The starting design was a 119-residue nanobody modelled against the PH domain-containing protein DDB_G0287875 from Dictyostelium discoideum. It sat mainly on the target's strands, with all three CDR loops engaged. All structures and binding effects described here came from computation rather than measurement.

Target sequence: SKGKSGWLLRKRPGRYDKLYSVSKADKYLRLYENEDTDNDPLYELSLENSIIELKQDLHLQLTLGNSERYIFTHESESEIVSWAQELQATMN

Starting nanobody: AVQLQASGGGFVQPGGSLRLSCAASGFTFKNYQMGWFRQAPGKEREFVSTIDQSGRTIDYADSVKGRFTISRDNSKNTVYLQMNSLRAEDTATYYCARYDGRDDAFDIWGQGTQVTVSS

The two are predicted to dock like this:
């Protein structure tokens, strides 16, 4: 996988937070406040031993190896599908 | 069994402080976002605060910002609410709850702890 960058909507109670998301070959998903990735990410999520599930309502559920669970979506169906494929490919 | 047990309420004068605790059992606590809510007699239950799994993303109702602080200790399966500068209008039963992101709803609720602010 060559990696992927773009905005994702992270689910919070009653809202979504827009986070600039970066996946690279090192098997981390990094979530940034904005597109300036020279800054430290808000989250560095290890994809090692994680489970990625794209649900019928087009929410992407990521369960990390330490059991933490994050839910993402996107306003574009093709974009969230692409993210699911990319993250699965990165883990393989 | 899945349980949330809130404690730490009591009687306090205006301007005082209380710290609430909510102990979780029967589920993997660190997987879940958590919240505090309150309900005064004759009023609808209202949102107070939420905290994500990591403790890095936190929300507060406007009425409590700057006075209340939510925190969590995943090693103790506990979420806290530090309440400072208490006012009469903070009088309520305070409930902790577990957030189910799949349904965008709080699915497990504690029994509540009473906070009474009166001079």

Numbering is sequential along each chain, not an antibody scheme. CDR1 lay along target Asn66 and Ser67, CDR2 faced target Arg10, Arg12, Arg15 and Tyr43, and CDR3 covered the target from Lys11 to Gly14. Each variant was built on, and compared with, the running best.

## Variant 1: Asn31Thr

In CDR1, threonine replaced Asn31, which rested on target Ser67 and hydrogen-bonded to its backbone. The substitution was expected to reduce affinity and was dropped. Thr31 kept the packing but lost the hydrogen bond, perhaps because its branched side chain oriented the hydroxyl poorly.

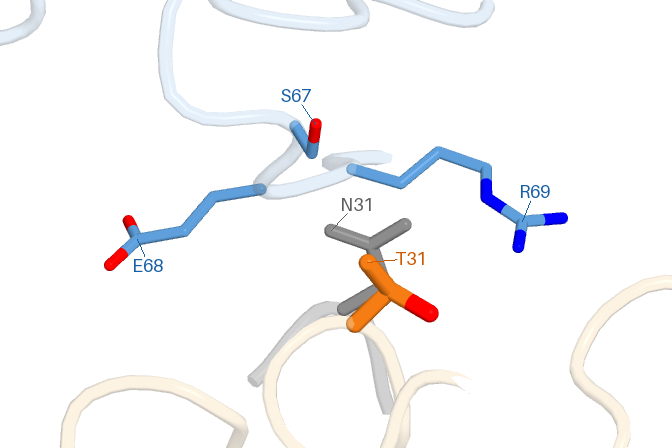
Asn31Thr beside target Ser67, Glu68 and Arg69, with the old side chain gray, the new one orange and target residues blue. Dashes in these pictures mark polar contacts in a single prediction; the text goes by what most predictions agree on, which may be fewer bonds.

## Variant 2: Tyr99Phe

Tyr99 in CDR3 lay against target Arg12 and Pro13 and hydrogen-bonded to the Arg12 backbone. With phenylalanine there, the nanobody was predicted to bind far more weakly. No reliable pose emerged, but since only the hydroxyl was removed, that group probably helped seat the loop.

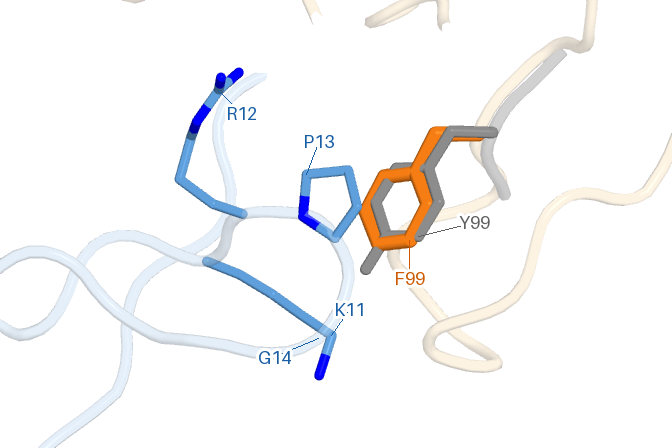
Tyr99Phe with target Lys11, Arg12, Pro13 and Gly14.

## Variant 3: Asn31Ser

Binder Asn31, the partner of target Ser67, next became serine. This was expected to enhance affinity greatly, and it became the running best. Ser31 kept the hydrogen bond to the Ser67 backbone, while binder Arg102 gained contact with target Ile71. A small, unbranched side chain may have made that bond more comfortably than asparagine did.

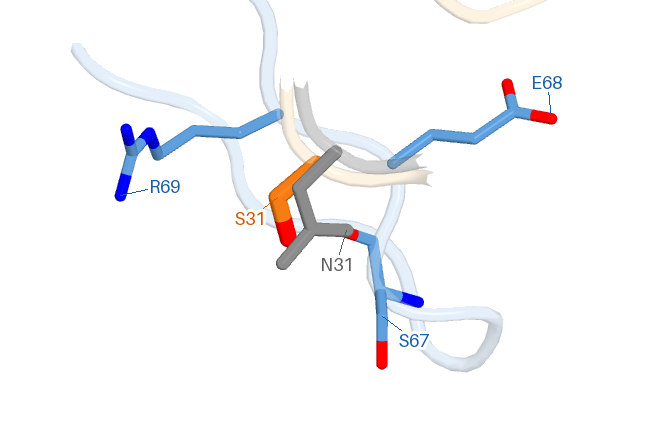
Asn31Ser next to target Ser67, Glu68 and Arg69.

## Variant 4: Asp52Ile

Isoleucine replaced Asp52 in CDR2, which formed a salt bridge with target Arg10 and a hydrogen bond with target Tyr43. The substitution was predicted to be severely damaging, and the nanobody could not be placed with confidence. A hydrocarbon side chain can make neither interaction, which likely explained the loss.

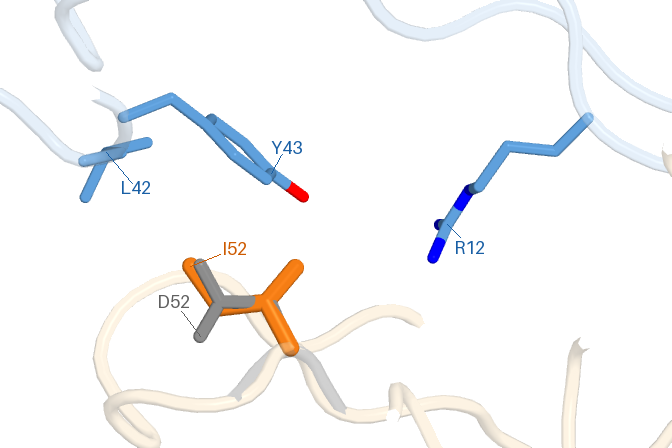
Asp52Ile near target Arg12, Leu42 and Tyr43, with the old binder laid onto the new pose.

## Variant 5: Thr57Asp

Thr57 in CDR2 hydrogen-bonded to target Tyr43 and held target Arg12 through packing and a backbone hydrogen bond. Aspartate here was predicted to be slightly advantageous and was carried forward. Asp57 kept the Arg12 contacts and added salt bridges to target Arg10, Arg12 and Arg15. The gain may have been small because the new charge also sat near target Asp17, and because the Tyr43 bond disappeared, as did one between binder Thr50 and target Arg12.

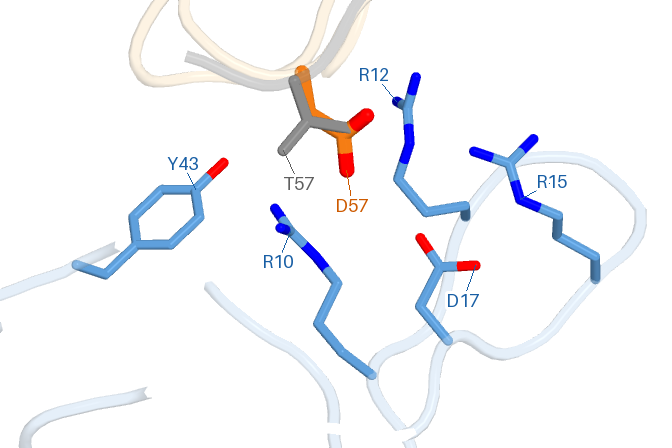
Thr57Asp among target Arg10, Arg12, Arg15, Asp17 and Tyr43.

## Variant 6: Asp104Val

Valine took the place of CDR3's Asp104, which lay against target Lys11, paired with its charge and hydrogen-bonded to the backbone of target Gly14. Predicted binding was much weaker. There was no dependable pose to inspect, but valine presumably left both polar partners unsatisfied.

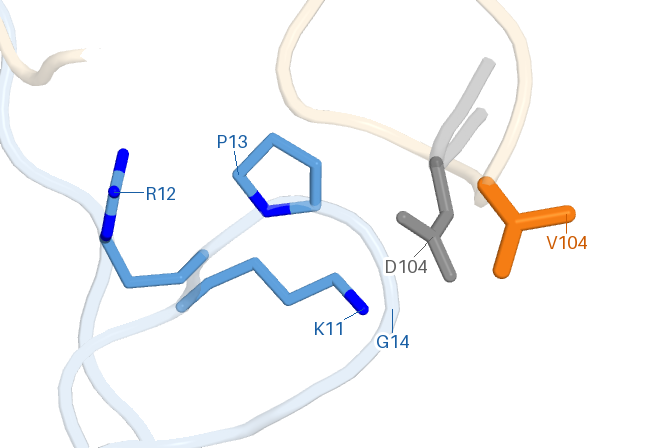
Asp104Val with the target stretch from Lys11 to Gly14.

## Variant 7: Gln33Met and Ile51Asp

Binder Gln33, hydrogen-bonded to target Arg12 and the Lys11 backbone, became methionine, while binder Ile51, which only grazed Arg12, became aspartate. Together they were expected to reduce affinity sharply. Met33 merely leaned on Arg12, Asp51 made a backbone hydrogen bond to it, and binder Gln53 lost its bond to target Arg10. Losing the glutamines' polar contacts was one plausible cause, and putting a charge at a normally inward-facing position was another.

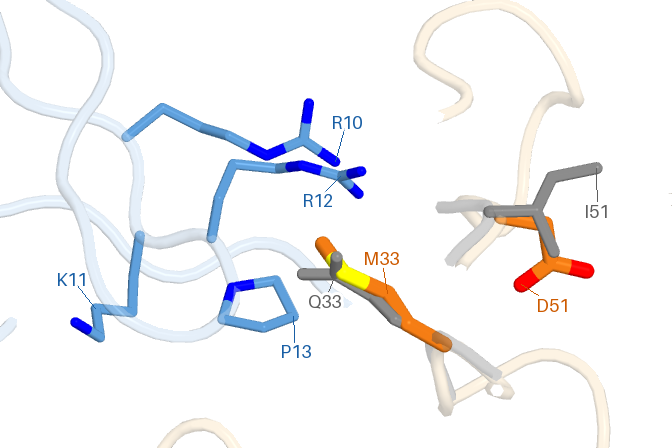
Gln33Met and Ile51Asp beside target Arg10, Lys11, Arg12 and Pro13.

## Variant 8: Gln53Asp, Asp59Ile and Gly101Met

Before these substitutions, binder Gln53 touched target Glu68 and hydrogen-bonded to Arg10 and the Arg69 backbone. Binder Asp59 formed salt bridges with target Arg12 and Arg15, and binder Gly101 scarcely reached target Lys11 and Ile71. The variant was predicted to bind far more weakly and gave no trustworthy pose. Removing the salt bridges or placing an acid beside Glu68 could have been responsible, but no single substitution could be blamed.

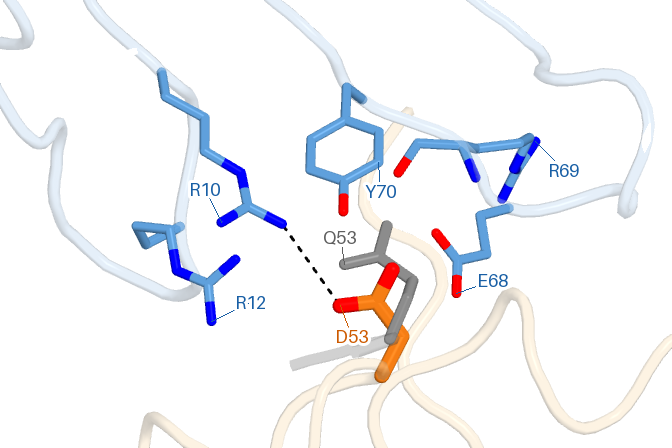
Gln53Asp with target Arg10, Glu68, Arg69 and Tyr70.

## Variant 9: Ser31Tyr

Tyrosine replaced binder Ser31, which by now touched target Arg69 as well as bonding to the Ser67 backbone. A large reduction in affinity was expected, and the binding geometry was uncertain. Read alongside the other residues tried here, this suggested too little room for an aromatic ring.

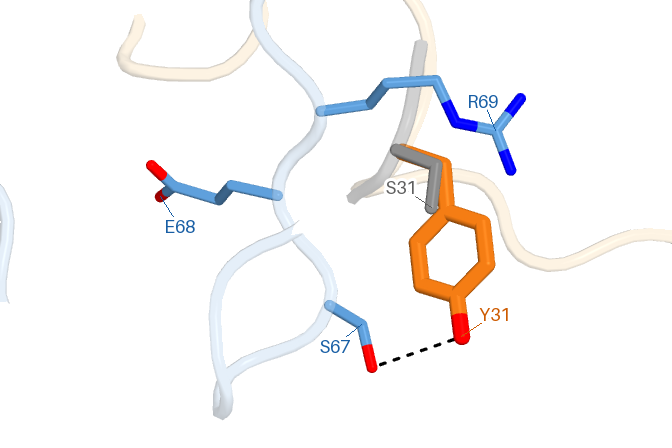
Ser31Tyr alongside target Ser67, Glu68 and Arg69.

## Variant 10: Ile51Trp, Gly101Tyr and Asp104Gln

Aromatic residues replaced binder Ile51 and Gly101, both marginal contacts, and glutamine replaced binder Asp104, the partner of target Lys11 and Gly14. The combination was predicted to be highly damaging, with no convincing placement on the target. Losing the charge at 104 would fit the Asp104Val result, although either new ring might also have contributed.

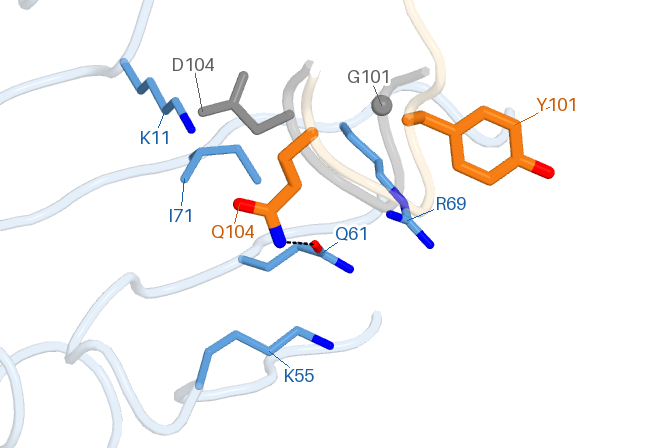
Asp104Gln and Gly101Tyr near target Lys11, Lys55 and Ile71, with the old binder superimposed on the new pose.

## Variant 11: Lys30Ser, Gln53Ser and Gly101Trp

Serines replaced binder Lys30, then resting on target Ser67, and binder Gln53, which contacted target Arg10, Glu68 and Arg69. Tryptophan replaced the barely engaged Gly101 of CDR3. This variant was predicted to bind more tightly and became the running best.

Trp101 lay across target Lys55, His59 and Ile71. Ser30 still touched Ser67, Ser53 kept the Glu68 and Arg69 contacts but not the Arg10 bond, and binder Ser31 gained a backbone-to-backbone hydrogen bond with Ser67. The surface covered by the indole was an attractive explanation, though the serines' share could not be separated.

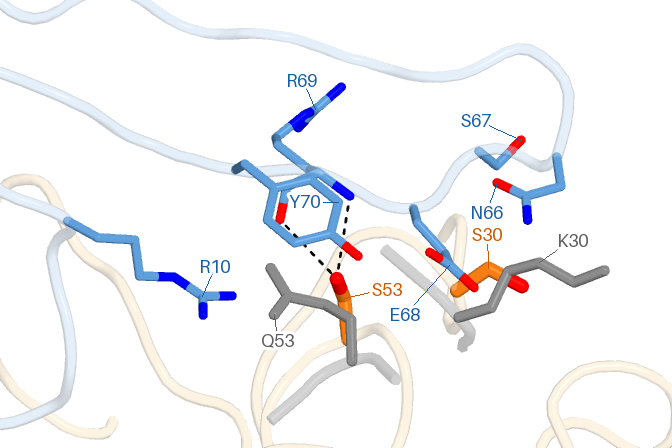
Gln53Ser and Lys30Ser with target Arg10 and the stretch from Asn66 to Tyr70.

## Variant 12: Trp101Gln

Binder Trp101, on target Lys55, His59 and Ile71, was changed to glutamine. The substitution was expected to reduce affinity greatly, and it left no reliable pose. With both serines retained, this supported a real contribution from the indole, whose broad, flat face a flexible amide probably could not replace.

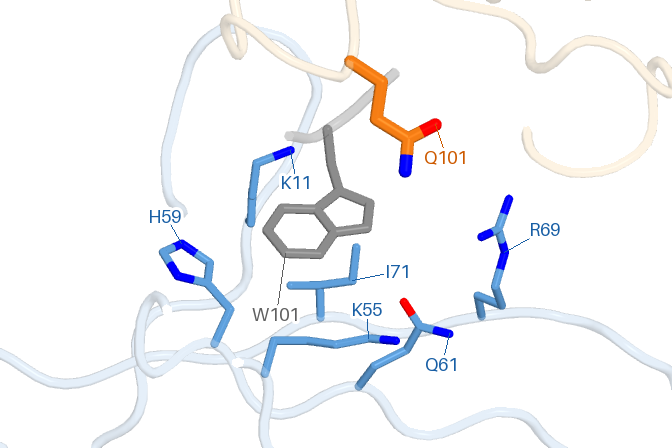
Trp101Gln amid target residues including Lys55, His59 and Ile71.

## Variant 13: Ser53Gln and Tyr99Lys

Binder Ser53, in contact with target Glu68 and Arg69, reverted to glutamine, and binder Tyr99, lying on target Arg12 and Pro13, became lysine. Far weaker binding was predicted, and the new contacts could not be assigned. Lysine beside Arg12 was the likelier culprit, given the like charges and the earlier sensitivity to phenylalanine, but it was not tested alone.

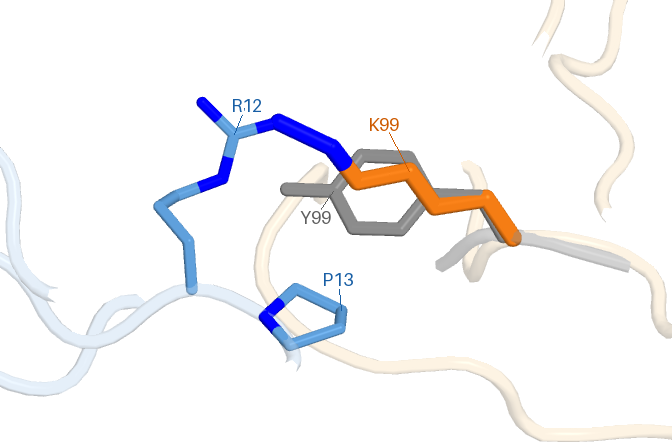
Tyr99Lys by target Arg12 and Pro13, with the old binder overlaid on the new pose.

## Variant 14: Asp59Lys

Lysine reversed the charge of binder Asp59, which paired with target Arg12 and Arg15. This was predicted to be strongly damaging. The pose was uncertain, but attraction to those arginines had presumably turned into repulsion.

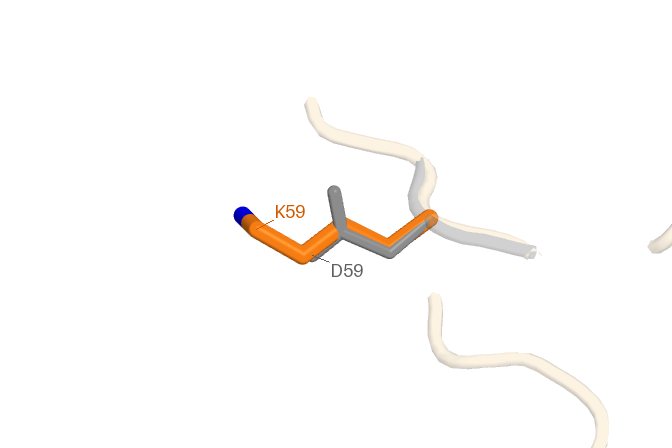
Asp59Lys, with the old binder laid onto the new pose and no target residue close enough to draw.

## The final design and what the predictions favored

Variant 11 was the overall best, carrying Lys30Ser, Asn31Ser, Gln53Ser, Thr57Asp and Gly101Trp. It had a confidently modelled interface and was predicted to bind far more tightly than the start.

Final nanobody: AVQLQASGGGFVQPGGSLRLSCAASGFTFSSYQMGWFRQAPGKEREFVSTIDSSGRDIDYADSVKGRFTISRDNSKNTVYLQMNSLRAEDTATYYCARYDWRDDAFDIWGQGTQVTVSS

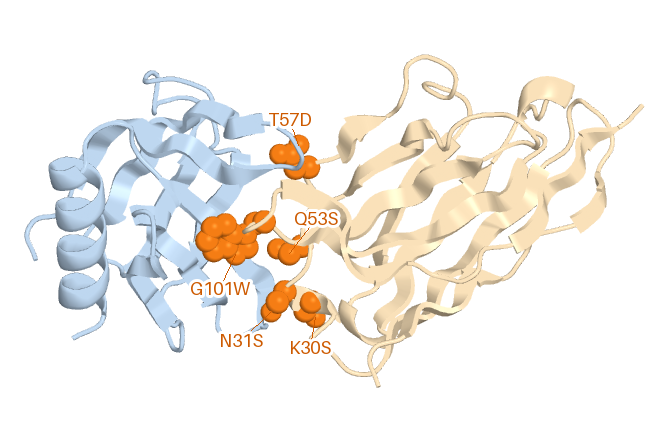
The whole final complex, with the target pale blue, the binder pale orange and side chains that differ from the start as orange spheres.

The predictions favored a binder that met the target's basic patch with acids: aspartates at 52 and 59 facing target Arg10, Arg12 and Arg15, another at 104 facing target Lys11, and, for a slight gain, one at 57. Around these, they favored tyrosine at binder position 99 over target Arg12 and Pro13, tryptophan at 101 over target Lys55, His59 and Ile71, and a small serine at 31 against the target's Ser67 backbone. Hydrogen-bonding Gln33 in the binder also seemed worth keeping, though it was never changed alone. They argued against hydrophobic or positive replacements for the acids, branching or bulk at 31, removing the hydroxyl at 99, and trading the ring at 101 for a flexible polar side chain.